# Mutating a minibinder against a bacterial HTH arsR-type protein

The target is a bacterial HTH arsR-type domain-containing protein.

Target sequence: MEESKQAELLKVLSVESRIKILDLLRHRGPLGVNEMAQALSITPSAVSQHLKILRLAGLVRSERKGYCLPYHIDHAALSQCKELLAEVCNCGCKGTCRAAKARTGGAGHDLATLTRRERELQRQLADVRAQITKMKGKA

Starting minibinder: SNLDSPAEREGARNYLQQLISEARNLLEMGDENVSEEDARDYHRWLREAIQEPEMMALYPRLAREVRRLHREMRALIRRNFGPADD

Folding the sequences together gives this model.
Amino acid sequence: MEESKQAELLKVLSVESRIKILDLLRHRGPLGVNEMAQALSITPSAVSQHLKILRLAGLVRSERKGYCLPYHIDHAALSQCKELLAEVCNCGCKGTCRAAKARTGGAGHDLATLTRRERELQRQLADVRAQITKMKGKA
Amino acid sequence: SNLDSPAEREGARNYLQQLISEARNLLEMGDENVSEEDARDYHRWLREAIQEPEMMALYPRLAREVRRLHREMRALIRRNFGPADD
Repeated sequence: MEESKQAELLKVLSVESRIKILDLLRHRGPLGVNEMAQALSITPSAVSQHLKILRLAGLVRSERKGYCLPYHIDHAALSQCKELLAEVCNCGCKGTCRAAKARTGGAGHDLATLTRRERELQRQLADVRAQITKMKGKA
Repeated sequence: SNLDSPAEREGARNYLQQLISEARNLLEMGDENVSEEDARDYHRWLREAIQEPEMMALYPRLAREVRRLHREMRALIRRNFGPADD
């Protein structure tokens, strides 16, 4: 990858609104322009301008879904951004402080809770299978 | 799909406006900046909109823009990438 293309990618990512768009698409996507505008409290026109720049950089793509043109992240391009940032931040850190590992914890991860969840999911699965069998037997 | 409800009509109008805006943006970027994939996607979506006569009749001014942008996107594809459907 040429260094000039890497610099252009970093310039694209240097704008807060574009980072917020990418983060929004990562967690909630795919989304349309109006949905992103509402979530970010900016105009649809401003979102469209940012999406044009992100598309030129290869970071997002649109698709048609009925009467909607939602956008999604190009995960290959996002992985490339991750590698670029890791290369720039190659100062001996094992990971970035801001991307620090999420510590597993809280009540949802103890064995008793997971066992109870497993049993609940098994019951739900059995119920769905029973409903399927009943529908097949209606004839 | 039925376009009888106000919500369905508003959805179709918003879709056409977004499609028009984005296709116009692509054409304004210059041929060298438009990917083949984007050009063919928007050409196809513009063509599909033209093939929905209920939606096109409901919004005749937007329909006129859709038809114009369809022709321009087709020309962009033919001069830069190869054959494109009518």

All structures and binding outcomes here come from computer prediction, not measurement.

## Asp38 to Ala

The binder's Asp38, in helix 2, lies against the target's Arg55 and forms a salt bridge with it. Does alanine here make a better predicted binder?

Result: No, a far worse one. The mutant cannot be reliably placed on the target. Alanine has no charge to offer Arg55, so the lost salt bridge is the likely cause. The starting design remains the running best.

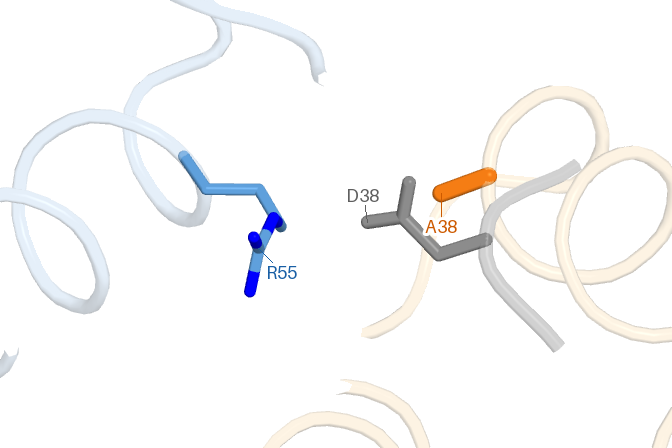
Asp38 to Ala beside Arg55, with the old side chain gray, the new one orange and target residues blue. In every panel, a dashed line is a polar contact in that particular model; only those that persist from model to model count as bonds in the text.

## Ala12 to Phe, Glu22 to Gly, Glu37 to Thr and Glu48 to Met

Ala12, in helix 1, touches the target's Tyr67. The binder's Glu22, Glu37 and Glu48 form salt bridges with the target's Arg55, Arg61 and Arg64, respectively, and Glu22 also hydrogen-bonds to its Tyr71. What do these mutations do to the predicted interaction?

Result: They loosen it greatly, and no dependable binding mode emerges. Three charge pairs vanish while a bulky ring replaces a methyl group, so no single mutation can be blamed.

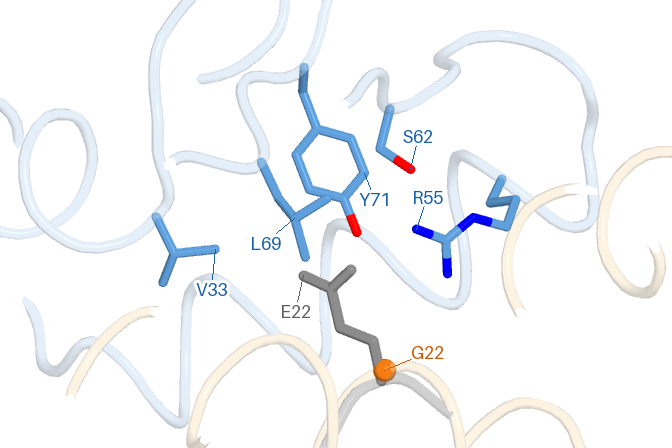
Glu22 to Gly, overlaid on the earlier pose, near the target's Arg55 and Tyr71.

## Glu22 to Asp

Glu22, in helix 1, pairs with the target's Arg55 and both touches and hydrogen-bonds to its Tyr71. Would shortening it by one carbon count as affinity-maturing in the model?

Result: Yes, predicted affinity improves, and this mutant becomes the running best. Asp22 keeps the Tyr71 contacts but gives up the salt bridge. The binder's Leu26 now meets the target's Arg55 and its Glu28 pairs with the target's Lys52, while its Gln18 loses a hydrogen bond to the backbone of the target's Leu69. The shorter acid may let helix 1 settle more favorably.

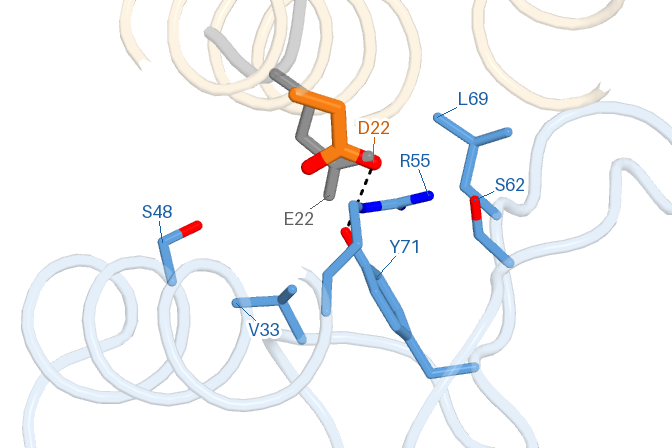
Glu22 to Asp among target residues including Arg55, Leu69 and Tyr71.

## Tyr15 to Phe and Glu37 to Arg

Tyr15, in helix 1, rests against the target's Arg64, Tyr67, Cys68 and Leu69 and hydrogen-bonds to Arg64. Glu37, in helix 2, pairs with the target's Arg61. Is the double mutant a better predicted binder?

Result: Yes, and both mutations join the running best. Phe15 keeps the ring contacts except Cys68 and loses the hydrogen bond. Arg37 lies against Arg61 despite their like charges, and the binder's Leu3 regains contact with the target's Tyr67. These contacts do not readily explain the gain.

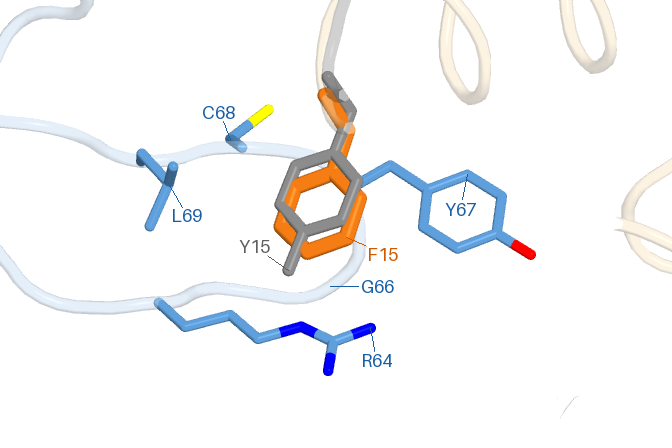
Tyr15 to Phe beside the target's Arg64, Tyr67, Cys68 and Leu69.

## Gln18 to Ile, Ser21 to Ala, Leu26 to Met and Asp41 to Phe

In helix 1, Gln18 contacts the target's Val33 and Leu69, Ser21 grazes its Ser48, and Leu26 meets its Arg55. Asp41, in helix 2, brushes the target's Arg61. How does the modelled interaction respond?

Result: It loosens sharply, leaving the binder's position uncertain. The new side chains may fit poorly, or a greasy ring may suit the Arg61 neighborhood less than an acid does. The running best stands.

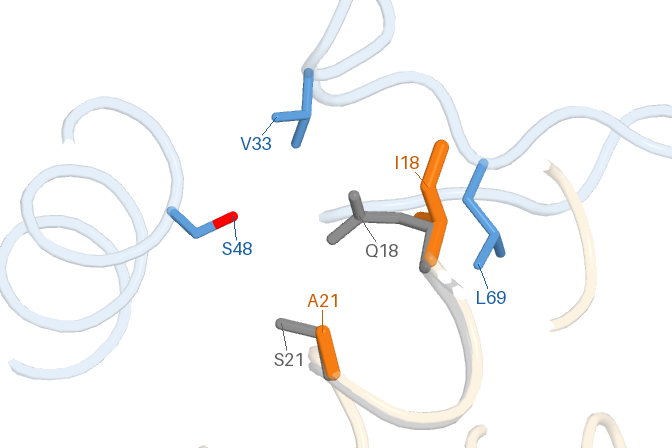
Gln18 to Ile and Ser21 to Ala, overlaid on the earlier pose, with the target's Val33, Ser48 and Leu69.

## Asn2 to Asp and Glu48 to Arg

Asn2, in the opening loop, has no lasting target contact. Glu48, in helix 2, forms a salt bridge with the target's Arg64. Would this pair be expected to mature affinity?

Result: No, predicted affinity erodes badly, with no convincing complex. Turning attraction to Arg64 into repulsion is the likelier cause, though it is not tested alone.

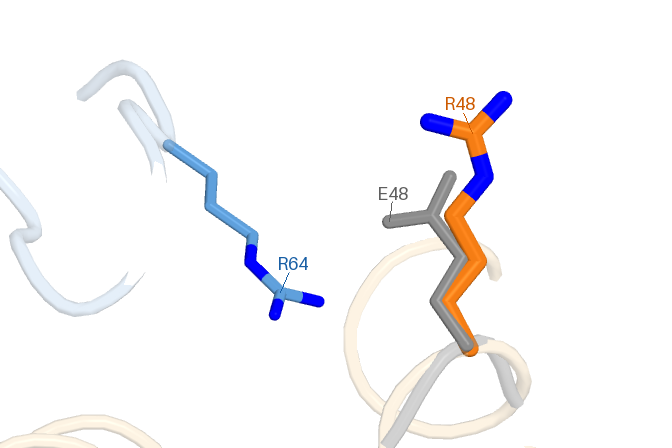
Glu48 to Arg beside the target's Arg64.

## Ile77 to Val

Ile77 sits in helix 4, off the interface. Does valine make a better predicted binder?

Result: No, it is about the same, and Ile77 stays. Valine also misses the target, so one less carbon probably matters little here.

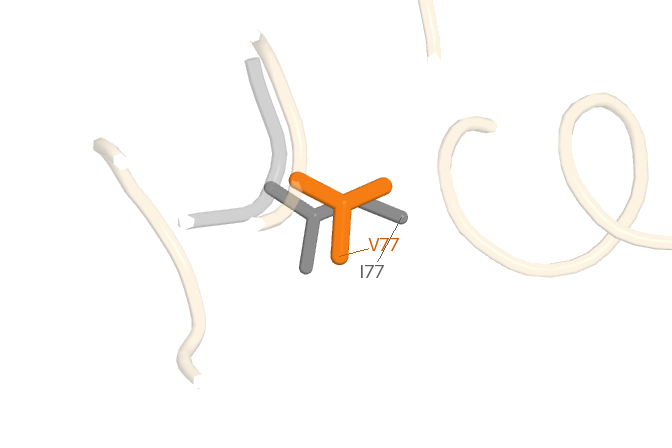
Ile77 to Val, with no target residue close enough to show.

## Phe15 to Tyr and Asp38 to Glu

Phe15 nestles against the target's Arg64, Tyr67 and Leu69, while Asp38 pairs with its Arg55. What do these conservative mutations do to the predicted interaction?

Result: They loosen it severely, and the model finds no trustworthy arrangement. Earlier designs accommodate Tyr15, so suspicion falls on Glu38. Together with the alanine mutant, this suggests that both charge and length matter at position 38.

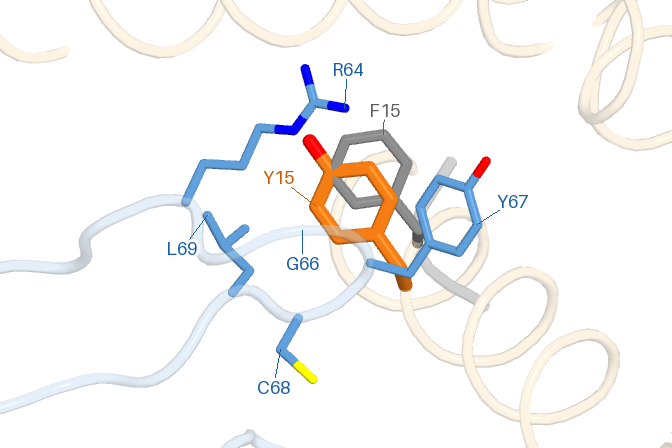
Phe15 to Tyr near the target's Arg64, Tyr67, Cys68 and Leu69.

## Gln18 to Asp and Trp45 to Glu

Gln18 touches the target's Val33 and Leu69. Trp45, in helix 2, covers its Glu63, Arg64 and Leu69. Would two acids here be affinity-maturing in the model?

Result: No, predicted affinity falls steeply, and the docking becomes unreliable. Both mutations put charge beside the hydrophobic Leu69, and one removes a broad aromatic surface. Either could be responsible.

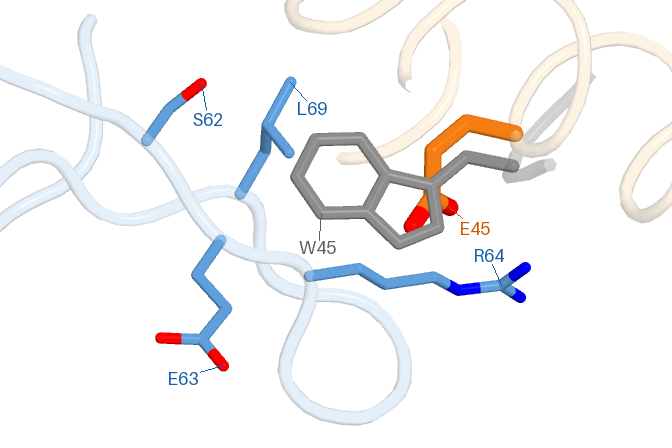
Trp45 to Glu beside the target's Ser62, Glu63, Arg64 and Leu69.

## Asn2 to Asp, Glu8 to Asp, Leu26 to Ser and Met29 to His

Asn2 is clear of the target. In helix 1, Glu8 grazes the target's Tyr67, Leu26 leans on its Arg55, and Met29 on its Lys52 and Leu56. Is this mutant a better predicted binder?

Result: No, a far worse one, although it still docks. Asp2 and Asp8 behave much as before, but Ser26 only skims Arg55 and His29 only skims Lys52. The binder's Gln18 and Asn33 lose the target's Leu69 and Leu56, respectively. Its Phe15 gains the target's Cys68, and its Asn25 trades snug contact with Lys52 for a backbone hydrogen bond. Lost hydrophobic contact probably outweighs these gains.

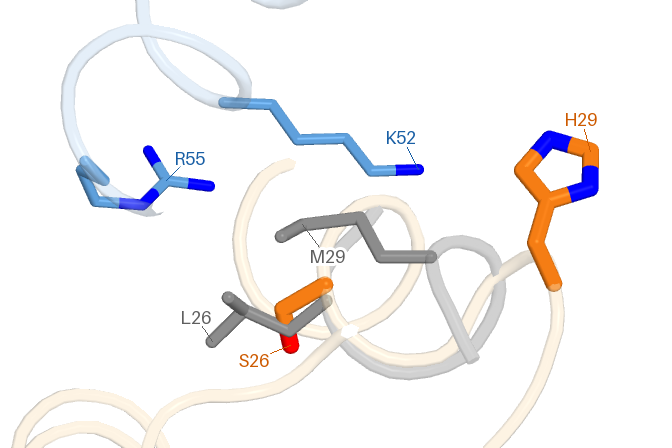
Leu26 to Ser and Met29 to His by the target's Arg55 and Lys52, with the old binder overlaid on the new pose.

## Gln17 to Glu

Gln17 is in helix 1 but has no persistent target partner. What does a negative charge here do to the predicted interaction?

Result: Nothing notable; the interaction holds. Glu17 finds no partner either, and the running best is unchanged.

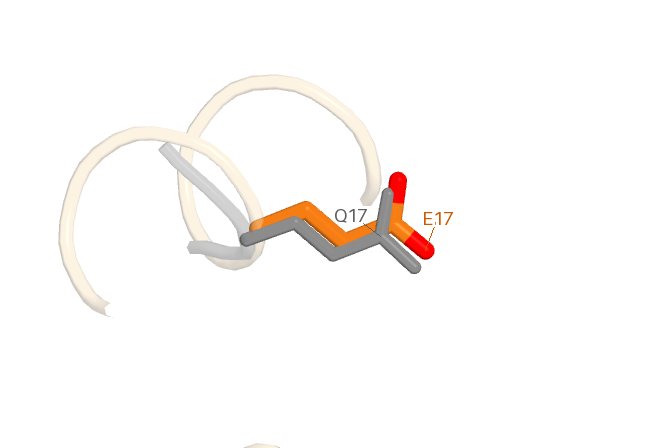
Gln17 to Glu, with no target residue near enough to draw.

## Asn2 to Thr, Ala12 to Thr, Asn14 to Ser and Phe15 to Val

Asn2 remains off the interface. Ala12 meets the target's Tyr67, Asn14 brushes its Asn34, and Phe15 spans its Arg64, Tyr67 and Leu69. Would this set be expected to mature affinity?

Result: No, predicted affinity drops heavily, with no well-defined complex. Valine probably cannot cover what a ring does, and two new beta-branched residues may unsettle helix 1, but these effects cannot be separated.

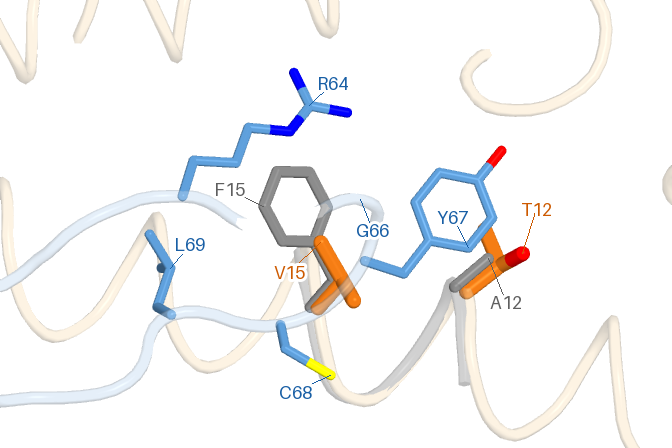
Phe15 to Val and Ala12 to Thr, overlaid on the earlier pose, near the target's Arg64, Tyr67 and Leu69.

## Gly11 to Ala, Ala23 to Ser, Leu46 to Asn and Tyr59 to Phe

Gly11, in helix 1, just reaches the target's Tyr67. Ala23 in the same helix, Leu46 in helix 2 and Tyr59 in a loop make no regular target contact. Do these mutations make a better predicted binder?

Result: Yes, and all four enter the running best. Ala11 now sits against Tyr67, while the other three stay off the interface. The added methyl plausibly fills a gap and steadies the helix, though it is not tested alone.

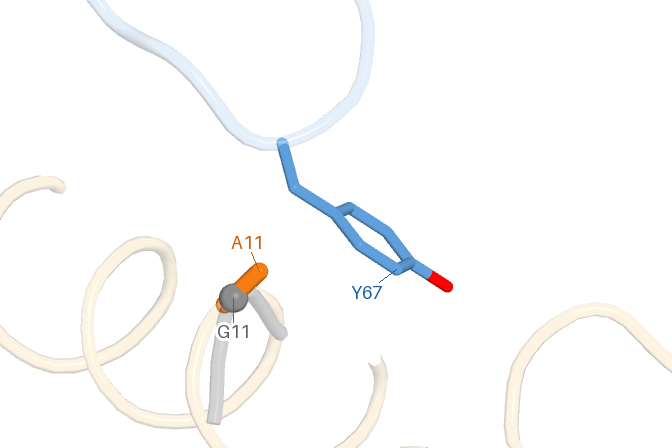
Gly11 to Ala beside the target's Tyr67.

## Glu8 to Gly

Glu8, early in helix 1, has only a glancing contact with the target's Tyr67. What does removing its side chain do to the modelled interaction?

Result: Nothing notable. Gly8 still grazes Tyr67, suggesting that the acid contributes little. The running best keeps Glu8.

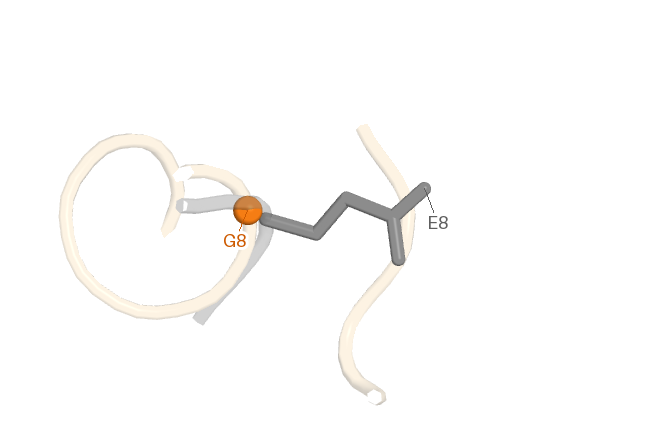
Glu8 to Gly, with no target residue within drawing range.

## Glu8 to Ala, Glu28 to Asp, Asn33 to Arg and Asp41 to Asn

Glu8 skims the target's Tyr67, and Glu28, in helix 1, pairs with its Lys52. The binder's loop residue Asn33 touches the target's Leu56, and its Asp41 brushes the target's Ser62. Would these mutations mature predicted affinity?

Result: No, they erode it greatly, and the binder has no reliable placement. The mutant is more positive against a target surface rich in arginine and lysine, and Asp28 may fall short of Lys52. Position 8, which tolerates glycine, is the least likely culprit.

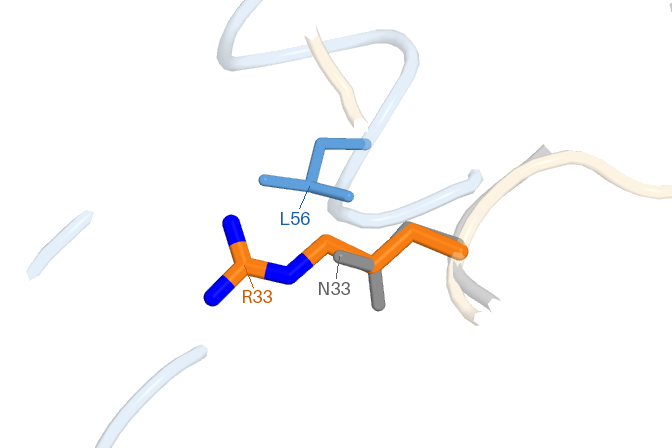
Asn33 to Arg, overlaid on the earlier pose, beside the target's Leu56.

## Asp4 to Ser, Phe15 to Tyr, Ser21 to Thr and Phe59 to Tyr

The loop residues Asp4 and Phe59 are off the interface. Phe15 contacts the target's Arg64, Tyr67 and Leu69, and Ser21 grazes its Ser48. Is this mutant a better predicted binder?

Result: No, it is much the same, so the running best stays. Tyr15 regains the Arg64 hydrogen bond and the Cys68 contact, while the other positions behave as before. The ring seems to matter more than the hydroxyl, which also strengthens the case against Glu38 in the earlier double mutant.

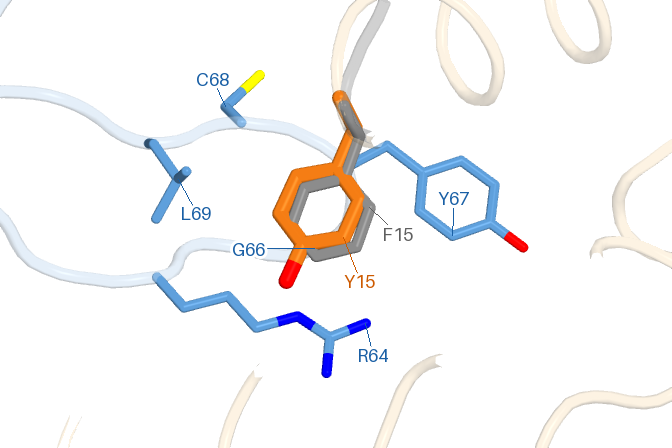
Phe15 to Tyr with the target's Arg64, Tyr67, Cys68 and Leu69.

## Glu10 to Ala and Glu54 to Arg

Neither Glu10, in helix 1, nor Glu54, in helix 3, engages the target. What does replacing them do to the predicted interaction?

Result: Nothing notable, and neither mutation is kept. Both new residues stay off the interface, so the shift in charge is probably too remote to matter.

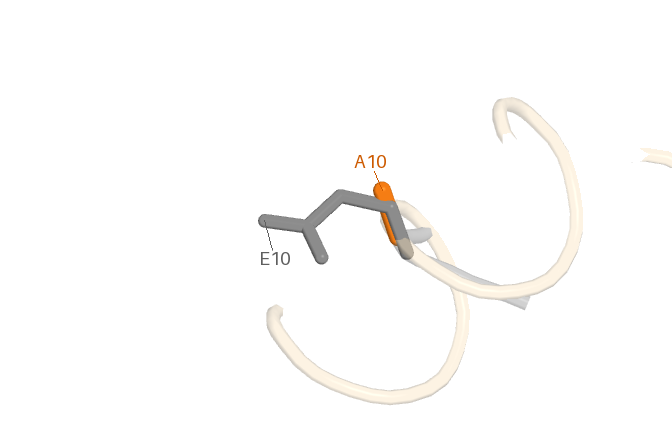
Glu10 to Ala, with no target residue close enough to appear.

## What this target wants from a binder

The overall best design carries Gly11 to Ala, Tyr15 to Phe, Glu22 to Asp, Ala23 to Ser, Glu37 to Arg, Leu46 to Asn and Tyr59 to Phe. It is predicted to bind far better than the start, with a confidently modelled interface.

Final sequence: SNLDSPAEREAARNFLQQLISDSRNLLEMGDENVSERDARDYHRWNREAIQEPEMMALFPRLAREVRRLHREMRALIRRNFGPADD

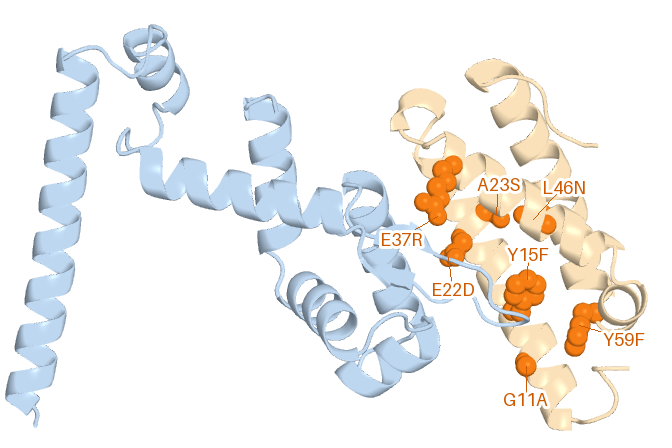
The final complex, with the target pale blue, the binder pale orange and side chains that differ from the start as orange spheres.

The predictions favor well-placed acids facing the target's positive residues: Asp38 for Arg55, Glu48 and Glu52 for Arg64, and Glu28 for Lys52. Asp38 has the most direct evidence, and the binder's Tyr42 supports it with another hydrogen bond to Arg55. Not every salt bridge is needed, since position 22 does better as an aspartate hydrogen-bonded to the target's Tyr71, and position 37 accepts arginine.

Around the target's Arg64, Tyr67 and Leu69, the predictions favor aromatic rings: Phe or Tyr at binder position 15 and Trp at 45. Small alanines at 11 and 12 fit against Tyr67, Gln18 and Leu19 cover Leu69, and hydrophobic Leu26 and Met29 suit the target's stretch from Lys52 to Leu56.

They argue against replacing Asp38 and, on evidence from combined mutations, against losing either ring, putting acids beside the target's Leu69, reversing the charge of Glu48 or making positions 26 and 29 polar. Binder positions 8, 10, 17, 54 and 77 appear to leave room for change.